# Tuning a helical minibinder against TraR

The surface covered by this binder, on the conjugal transfer protein TraR from Chromatiales, runs along a helix and into the loop that follows it. Nonpolar side chains lie near the end of that helix, while glutamates mark the edges of the patch. The binder has 73 residues and meets this surface mainly with its second and third helices.

Target sequence: MTILHPHPNLQKLELEHRQLEQHILWSLQHSSNTDDGKLYHLLLQIPPQLWPESLSRYCPSFVATARHRLEKVQAAISQIKLGIYGVCADCEAQIEAERLACDPATQRCKVCAAKAQDIPPELPF

Starting binder: MSAADEEISRRLRRLAEAHLEKYGRKFPGSHEAFIRALRSTLDYLKERGLSPEEEEILIEVLREIWREWRRRQ

Predicted starting complex, target first:
Amino acid sequence: MTILHPHPNLQKLELEHRQLEQHILWSLQHSSNTDDGKLYHLLLQIPPQLWPESLSRYCPSFVATARHRLEKVQAAISQIKLGIYGVCADCEAQIEAERLACDPATQRCKVCAAKAQDIPPELPF
Amino acid sequence: MSAADEEISRRLRRLAEAHLEKYGRKFPGSHEAFIRALRSTLDYLKERGLSPEEEEILIEVLREIWREWRRRQ
């Protein structure tokens, strides 16, 4: 009898993914902007895995943080499925276990993250 | 890996690279975007009917493509 052993962080990442989906949809649904309403209806019709592409063409400022986070969460889930989860984006070293425990979507080890912090952490959207 | 596995690997690599070229043109080469593109390619080819063995070979092919892409950054 074979039992699947999903990565322990996968459940956290999938929960956050669902929370981000709900937040994005709610924000768009409650906007008075006509283009936001069109985006809302578009996103309802496509799988959430495709949402970052739609949001790259048009993204209201009030969902920009959620879009950025969604991309990171989806990348981390994808890394789990590809068997490369926990490898630093910049240097290929293993990301420290404590960083992954703190934020399962972390993409950089401590050293590489410190280099990125010389630039303000604010998102471009 | 056997000679048959090598042929399967080369075929899957060509298919993956073709799909990535179309997908990657819409998403500039950030790490997150590329990782998502690799996952999209995995899902696309799996839906075309892969044995469990072919799926494992495809995943290793995608890891190789990822390592090569990272070196170019």
């Amino acid at each position: 009898m074979t039992i699947l052993h999903p990565h322990p962080n996968l459940q956290k990442l999938e929960l956050e993914h669902r929370q981000l989906e709900q937040h994005i949809l709610w924000s768009l649904q409650h906007s008075s902007n006509t283009d936001d309403g069109k985006l809302y209806h578009l996103l309802l019709q496509i799988p959430p895995q495709l949402w970052p592409e739609s949001l790259s063409r048009y993204c209201p400022s009030f969902v920009a943080t959620a879009r950025h986070r969604l991309e990171k969460v989806q990348a981390a889930i994808s890394q789990i499925k590809l068997g490369i989860y926990g490898v630093c984006a910049d240097c290929e070293a293993q990301i420290e276990a404590e960083r992954l425990a703190c934020d399962p979507a972390t993409q950089r080890c401590k050293v590489c993250a410190a280099k990125a912090q010389d630039i303000p952490p604010e998102l471009p959207f | 890996m056997s000679a048959a596995d090598e042929e399967i690997s080369r075929r899957l690599r060509r298919l993956a690279e073709a799909h990535l070229e179309k997908y990657g043109r819409k998403f500039p080469g950030s790490h997150e975007a590329f990782i998502r593109a690799l996952r999209s390619t995995l899902d696309y080819l799996k839906e075309r009917g892969l044995s469990p063995e072919e799926e494992e070979i495809l995943i290793e092919v995608l890891r190789e493509i990822w390592r090569e892409w990272r070196r170019r950054q």

Every structure and binding outcome described here comes from prediction rather than experiment. Each round makes a mutation in the working design, the best binder so far, and compares the variant with it.

## Round 1: Y23L

Tyr23, in the binder's first helix, forms a hydrogen bond with target Glu53. With Y23L, binding holds steady in the model.

Leucine has no hydroxyl to donate the bond and makes no consistent contact with the target. This hydrogen bond apparently contributes little. The working design keeps Tyr23.

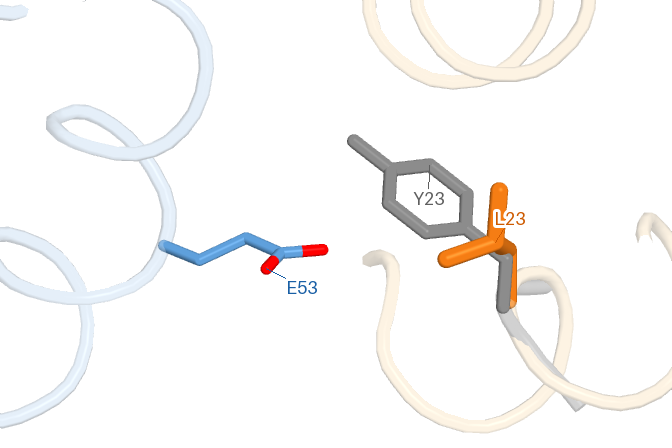
Y23L near target Glu53, with the old side chain in gray, the new one in orange and target residues in blue. Here and below, any dashes link polar atoms that lie close in one sampled model; some don't hold up in repeat predictions, and the text doesn't count them.

## Round 2: R63E

Arg63, in the binder's third helix, hydrogen-bonds to the backbone of target Leu82 and rests against Ile84. Incorporating R63E is predicted to reduce affinity.

Glutamate still touches Ile84, but a carboxylate cannot donate a hydrogen bond to a backbone carbonyl, and that bond disappears. Binder Leu42 gains contact with Leu82 as Ile59 loses it, and binder Arg36 loses its salt bridge to target Glu53. Replacing a donor with a negative charge probably unsettles the fit, and Arg63 stays.

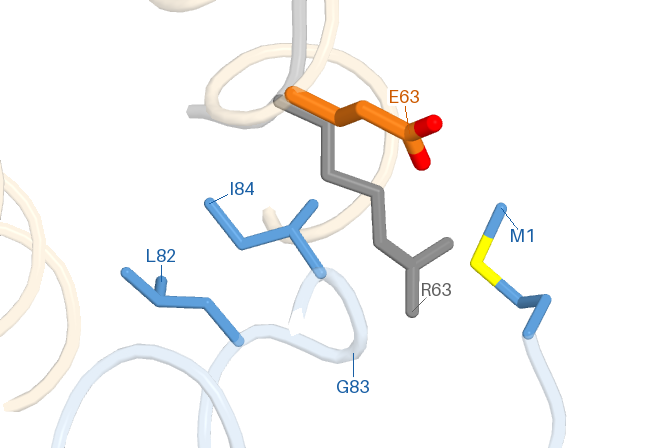
R63E beside target Leu82, Gly83 and Ile84.

## Round 3: I59W

Ile59, also in the binder's third helix, lies against target Leu82. Computationally, the binder carrying I59W compares very unfavorably with the working design.

Tryptophan gives up Leu82 and only grazes target Lys81. Binder His31 gains a hydrogen bond to target Gln79, but the salt bridge from binder Arg36 to Glu53 is lost. The large ring probably cannot fit where isoleucine does and shifts the interface. The mutation is discarded.

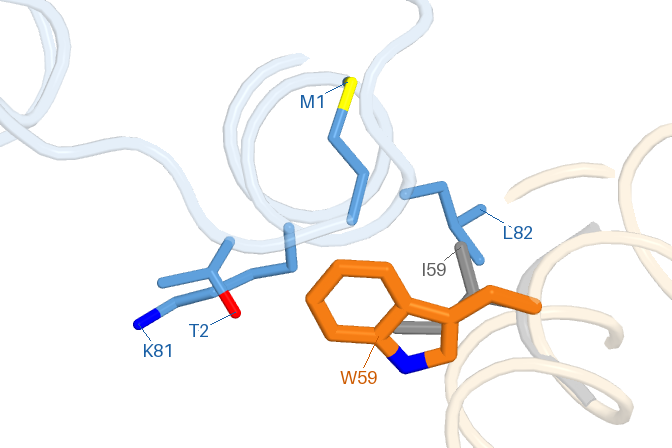
I59W with target Lys81 and Leu82.

## Round 4: R39L

Arg39, in the binder's second helix, touches target Ser78 and Lys81, placing its positive charge close to that of the lysine. The expected result of R39L is no change in binding.

Leucine keeps both contacts and removes the like-charge pairing, while binder Glu32 loses touch with target Gln107. Relieving the repulsion does not seem to be enough on its own. Arg39 remains for the next round.

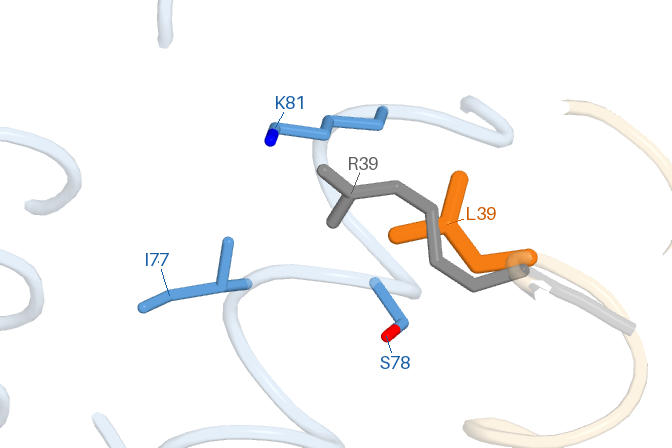
R39L facing target Ser78 and Lys81.

## Round 5: R70S

Arg70, late in the binder's third helix, forms a salt bridge with target Glu92, touches Ala89 and hydrogen-bonds to the backbones of Ala89 and Asp90. In predicted binding, the R70S variant is impaired.

Serine retains only the bond to the Ala89 backbone. Binder Trp66 and Arg67 now touch Glu92, and His31 lies more closely against target Gln107, without making up the loss. This acidic loop likely suits a long, positive side chain, so Arg70 is retained.

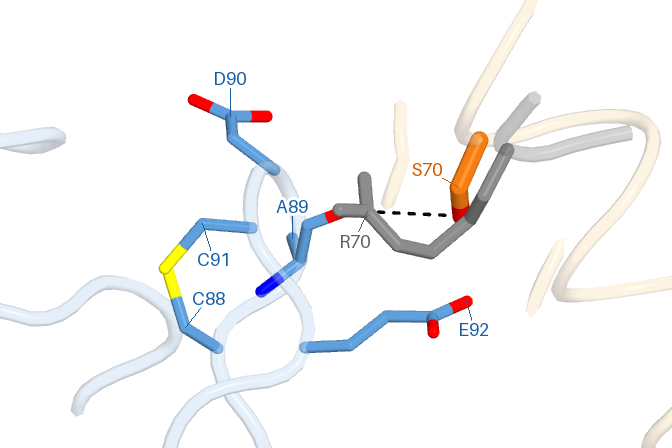
R70S next to target Ala89, Asp90 and Glu92.

## Round 6: I35W

Ile35, in the binder's second helix, sits against target Ala75, Ser78 and Gln79. If I35W is introduced, the model's verdict is a large loss of binding.

Tryptophan keeps Ala75 and Gln79, leaves Ser78 and reaches Leu82 and Ile84. Binder Glu32 moves from target Gln107 to Glu71, bringing negative charges together. Although the ring finds new hydrophobic partners, its bulk probably prevents the helices from seating properly. The working design keeps Ile35.

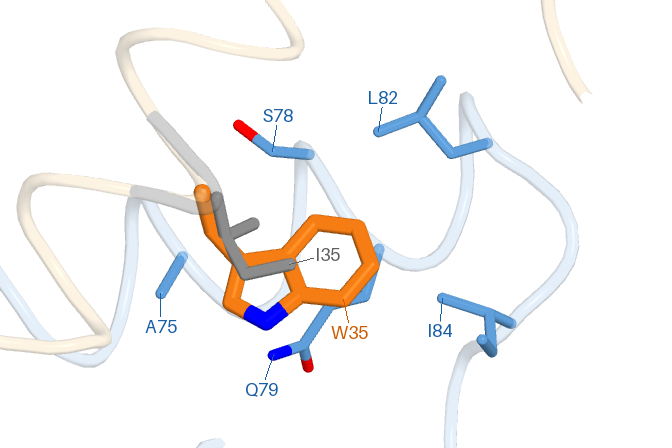
I35W among target Ala75, Ser78, Gln79, Leu82 and Ile84.

## Round 7: F27Y

Phe27, in the loop before the binder's second helix, leans on target Glu53. On trying F27Y, modelled binding stays level.

Tyrosine adds a hydroxyl but finds no lasting partner on the target. As in round 1, a contact with Glu53 from this part of the binder looks dispensable. The mutation is not carried forward.

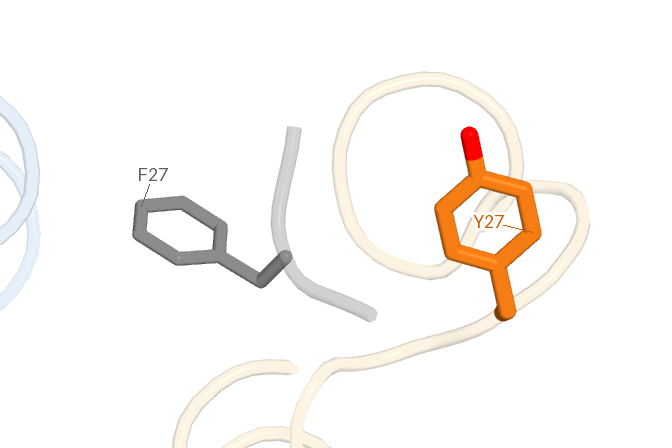
F27Y, with the old binder laid onto the new pose and no target residue close enough to be drawn.

## Round 8: R39Q

Binder Arg39 still lies against target Ser78 and the like-charged Lys81. Incorporating R39Q lowers the predicted affinity.

Glutamine keeps both contacts and adds a hydrogen bond to Ser78, which would ordinarily look helpful. Binder Glu32 loses target Gln107, but that also happens with R39L at no apparent cost. The contacts do not explain this result, and the mutation is set aside.

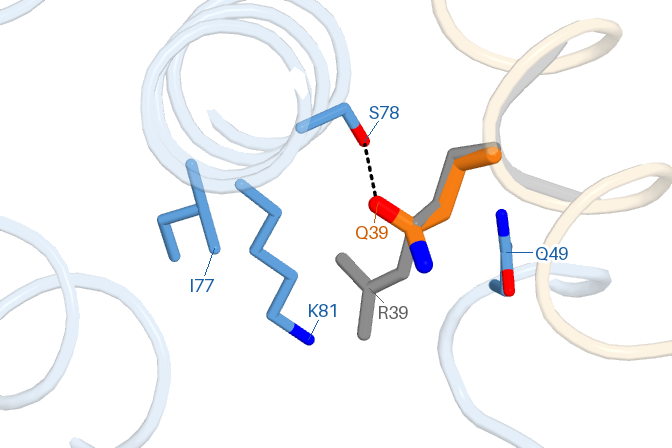
R39Q with target Ser78 and Lys81.

## Round 9: R67F

Arg67, in the binder's third helix, has no persistent contact with the target. In the computation, the binder carrying R67F compares unfavorably with the working design.

Phenylalanine touches target Glu92, and binder Glu32 again loses Gln107. An aromatic ring is a poor partner for a carboxylate, and the arginine may offer some attraction at a distance, though the contacts cannot confirm this. Arg67 stays.

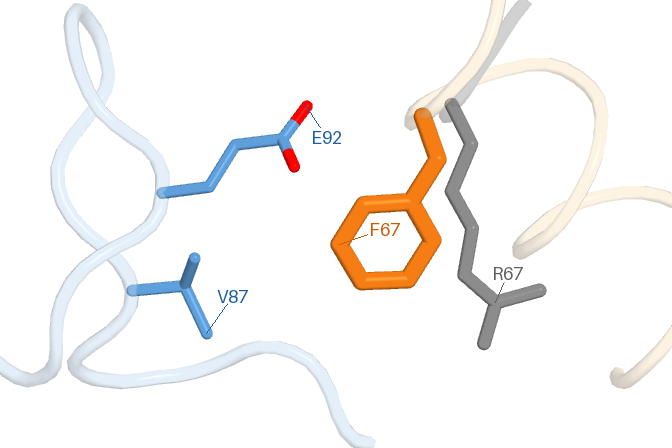
R67F near target Val87 and Glu92.

## Round 10: S30T

Ser30, in the loop leading into the binder's second helix, does not engage the target. In short, S30T likely leaves binding as it is.

Threonine keeps the hydroxyl, adds a methyl group and likewise stays clear of the target, which probably accounts for the neutral result. The working design is unchanged.

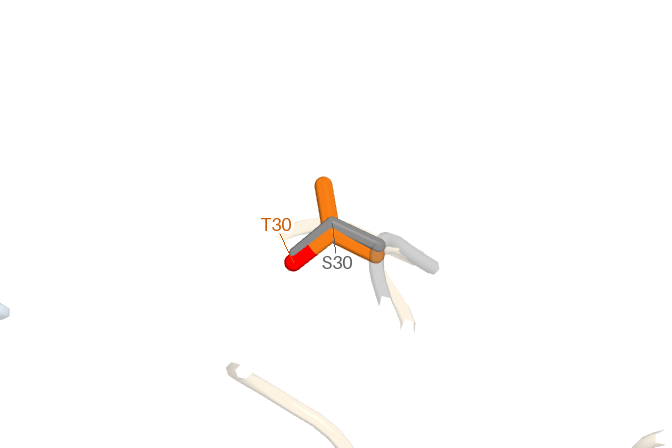
S30T, with no target residue near enough to be drawn.

## Round 11: R63N

Binder Arg63 supplies a hydrogen bond to the backbone of target Leu82 and a contact with Ile84. As far as predicted binding goes, the R63N variant is unchanged.

Asparagine preserves both interactions. Binder Leu42 also reaches Leu82, and Arg39 no longer holds its charge close to target Lys81. Set beside R63E, this suggests that position 63 needs a hydrogen-bond donor more than a positive charge. With no gain, Arg63 is kept.

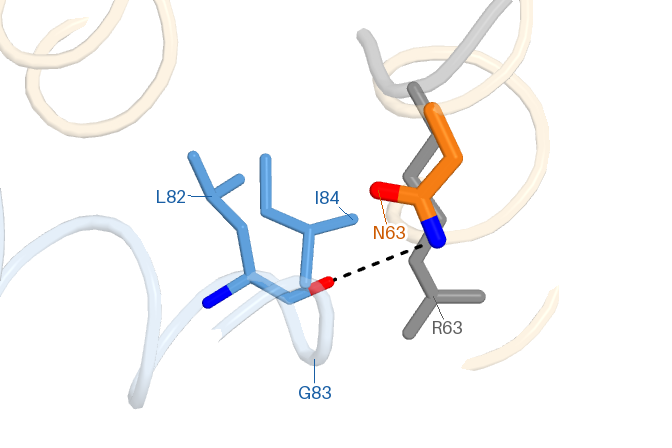
R63N beside target Leu82, Gly83 and Ile84.

## Round 12: I35S

Binder Ile35 fills the space by target Ala75, Ser78 and Gln79. If I35S is introduced, the prediction is for essentially the same binding.

Serine loses Ser78 but still touches Ala75 and Gln79, and both it and binder His31 now hydrogen-bond to Gln79. These polar interactions may offset the lost nonpolar surface. The site seems to accept a smaller residue far more readily than a bulky one. Ile35 remains.

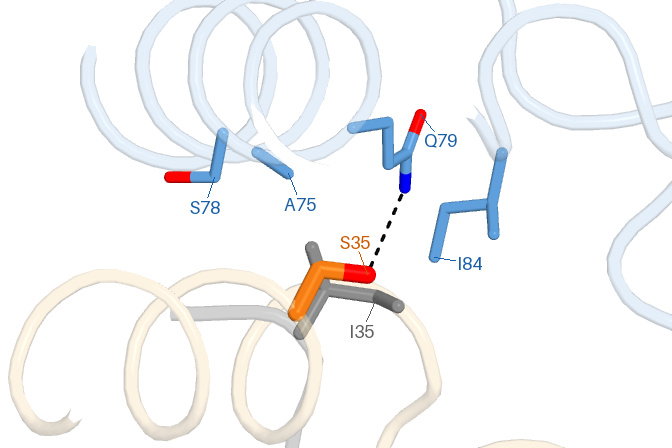
I35S facing target Ala75, Ser78 and Gln79.

## Round 13: R39H

Binder Arg39 contacts target Ser78 and Lys81, with its charge near the lysine's. When R39H is tried, binding rises in the model.

Histidine keeps both contacts and hydrogen-bonds to Ser78, while binder Glu32 gains contact with target Glu71. Being mostly uncharged at neutral pH, histidine also avoids repelling Lys81. Yet leucine and glutamine remove the charge too, and glutamine makes a hydrogen bond to the same serine, so the advantage may lie in the shape of the compact, rigid ring. R39H enters the working design.

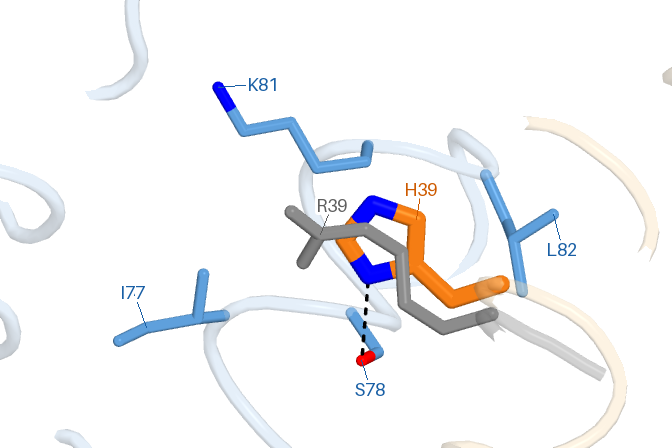
R39H with target Ser78, Lys81 and Leu82.

## Round 14: E32M

In the new working design, Glu32 of the binder's second helix touches target Glu71, Lys72 and Ala75. Incorporating E32M is predicted to boost affinity.

Methionine keeps these contacts and extends to Gln107. Binder His31 settles against Gln107, and Arg36 gains contact with target Glu71 and a hydrogen bond to the backbone of Gln49, although binder Trp66 loses target Val87. A flexible, uncharged chain probably suits Ala75 and the hydrocarbon parts of its neighbors, without placing a negative charge beside Glu71. E32M joins R39H in the working design.

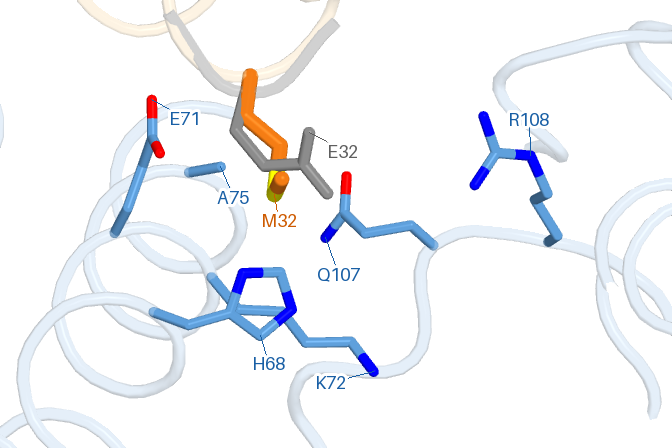
E32M among target Glu71, Lys72, Ala75 and Gln107.

## Round 15: I35V

Binder Ile35 now rests on target Ser78 and Gln79. Computationally, the binder carrying I35V performs comparably to the working design.

Valine, one carbon smaller, touches Ala75 and Gln79, and binder Trp66 regains target Val87. As with serine, a smaller residue appears to fit without adding anything. The working design keeps Ile35.

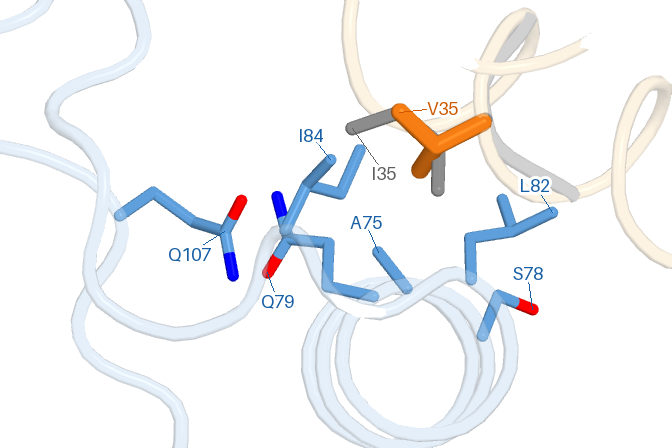
I35V near target Ala75, Ser78 and Gln79.

## Round 16: E21R

Glu21, in the binder's first helix, makes no regular contact with the target. The forecast for E21R is no change in binding.

Arginine also stays out of the interface, so the reversed charge probably has little to act on. The mutation is not adopted.

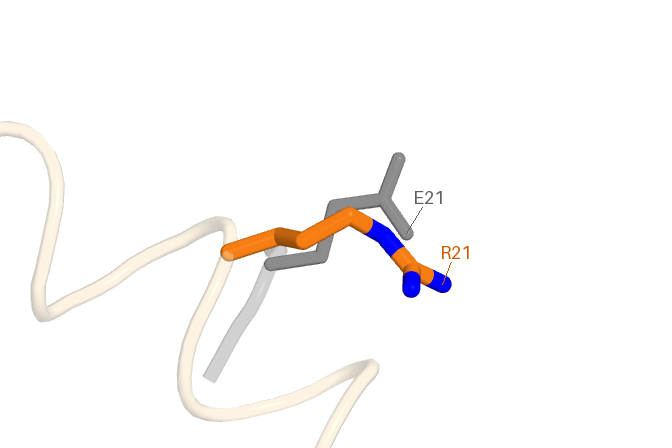
E21R, with no target residue close enough to appear.

## Round 17: R63Q

Binder Arg63 continues to bond to the backbone of target Leu82 and touch Ile84. In terms of computed binding, the R63Q variant is on a par with the working design.

Glutamine maintains both interactions. Like asparagine, it has an amide that can donate the hydrogen bond, which supports the inference from round 11. Arg63 is retained.

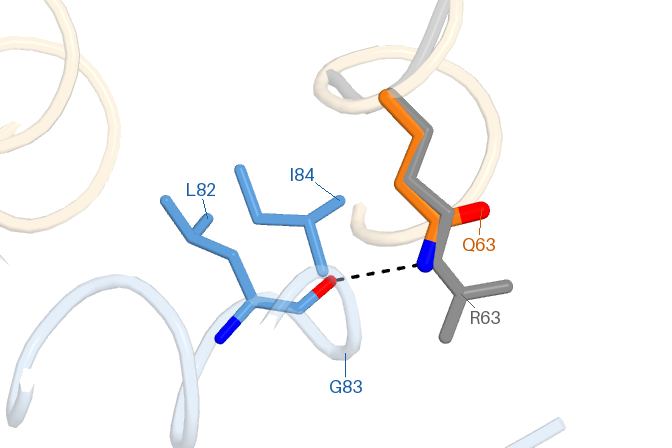
R63Q beside target Leu82, Gly83 and Ile84.

## The resulting design

The best design carries E32M + R39H. It is predicted to bind better than the starting binder, and its interface is modelled with confidence.

Final binder: MSAADEEISRRLRRLAEAHLEKYGRKFPGSHMAFIRALHSTLDYLKERGLSPEEEEILIEVLREIWREWRRRQ

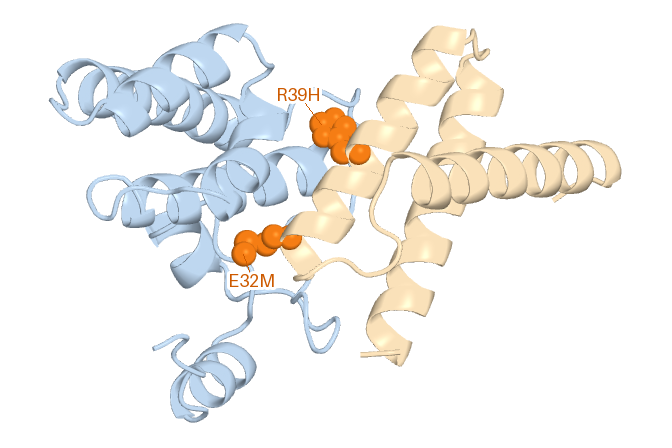
The final complex, with the target in pale blue, the binder in pale orange and the side chains that differ from the start as orange spheres.

## What this target wants from a binder

The predictions favor a close hydrophobic fit around target Leu82 and Ile84, supplied by binder Leu38, Ile59, Leu62 and Trp66. Of these, only Ile59 is tested, and tryptophan there is strongly disfavored. The same holds for tryptophan at binder position 35, where isoleucine, valine and serine are all accommodated.

Along the target helix, the models prefer methionine to glutamate at binder position 32, beside Glu71 and Ala75. At position 39, facing Ser78 and Lys81, they prefer histidine; leucine only matches arginine, and glutamine does worse. Position 63 is best given a donor for the Leu82 backbone, whether arginine, asparagine or glutamine, rather than glutamate.

At the acidic edges, the predictions favor keeping binder Arg70 paired with target Glu92 and avoiding phenylalanine at position 67. Binder Arg36 forms salt bridges with target Glu53 and Glu71, and His31 hydrogen-bonds to Gln107, though neither is tested by mutation. The changes tried at binder positions 21, 23, 27 and 30 make little predicted difference, so the more promising places to work are the target-facing sides of the second and third helices.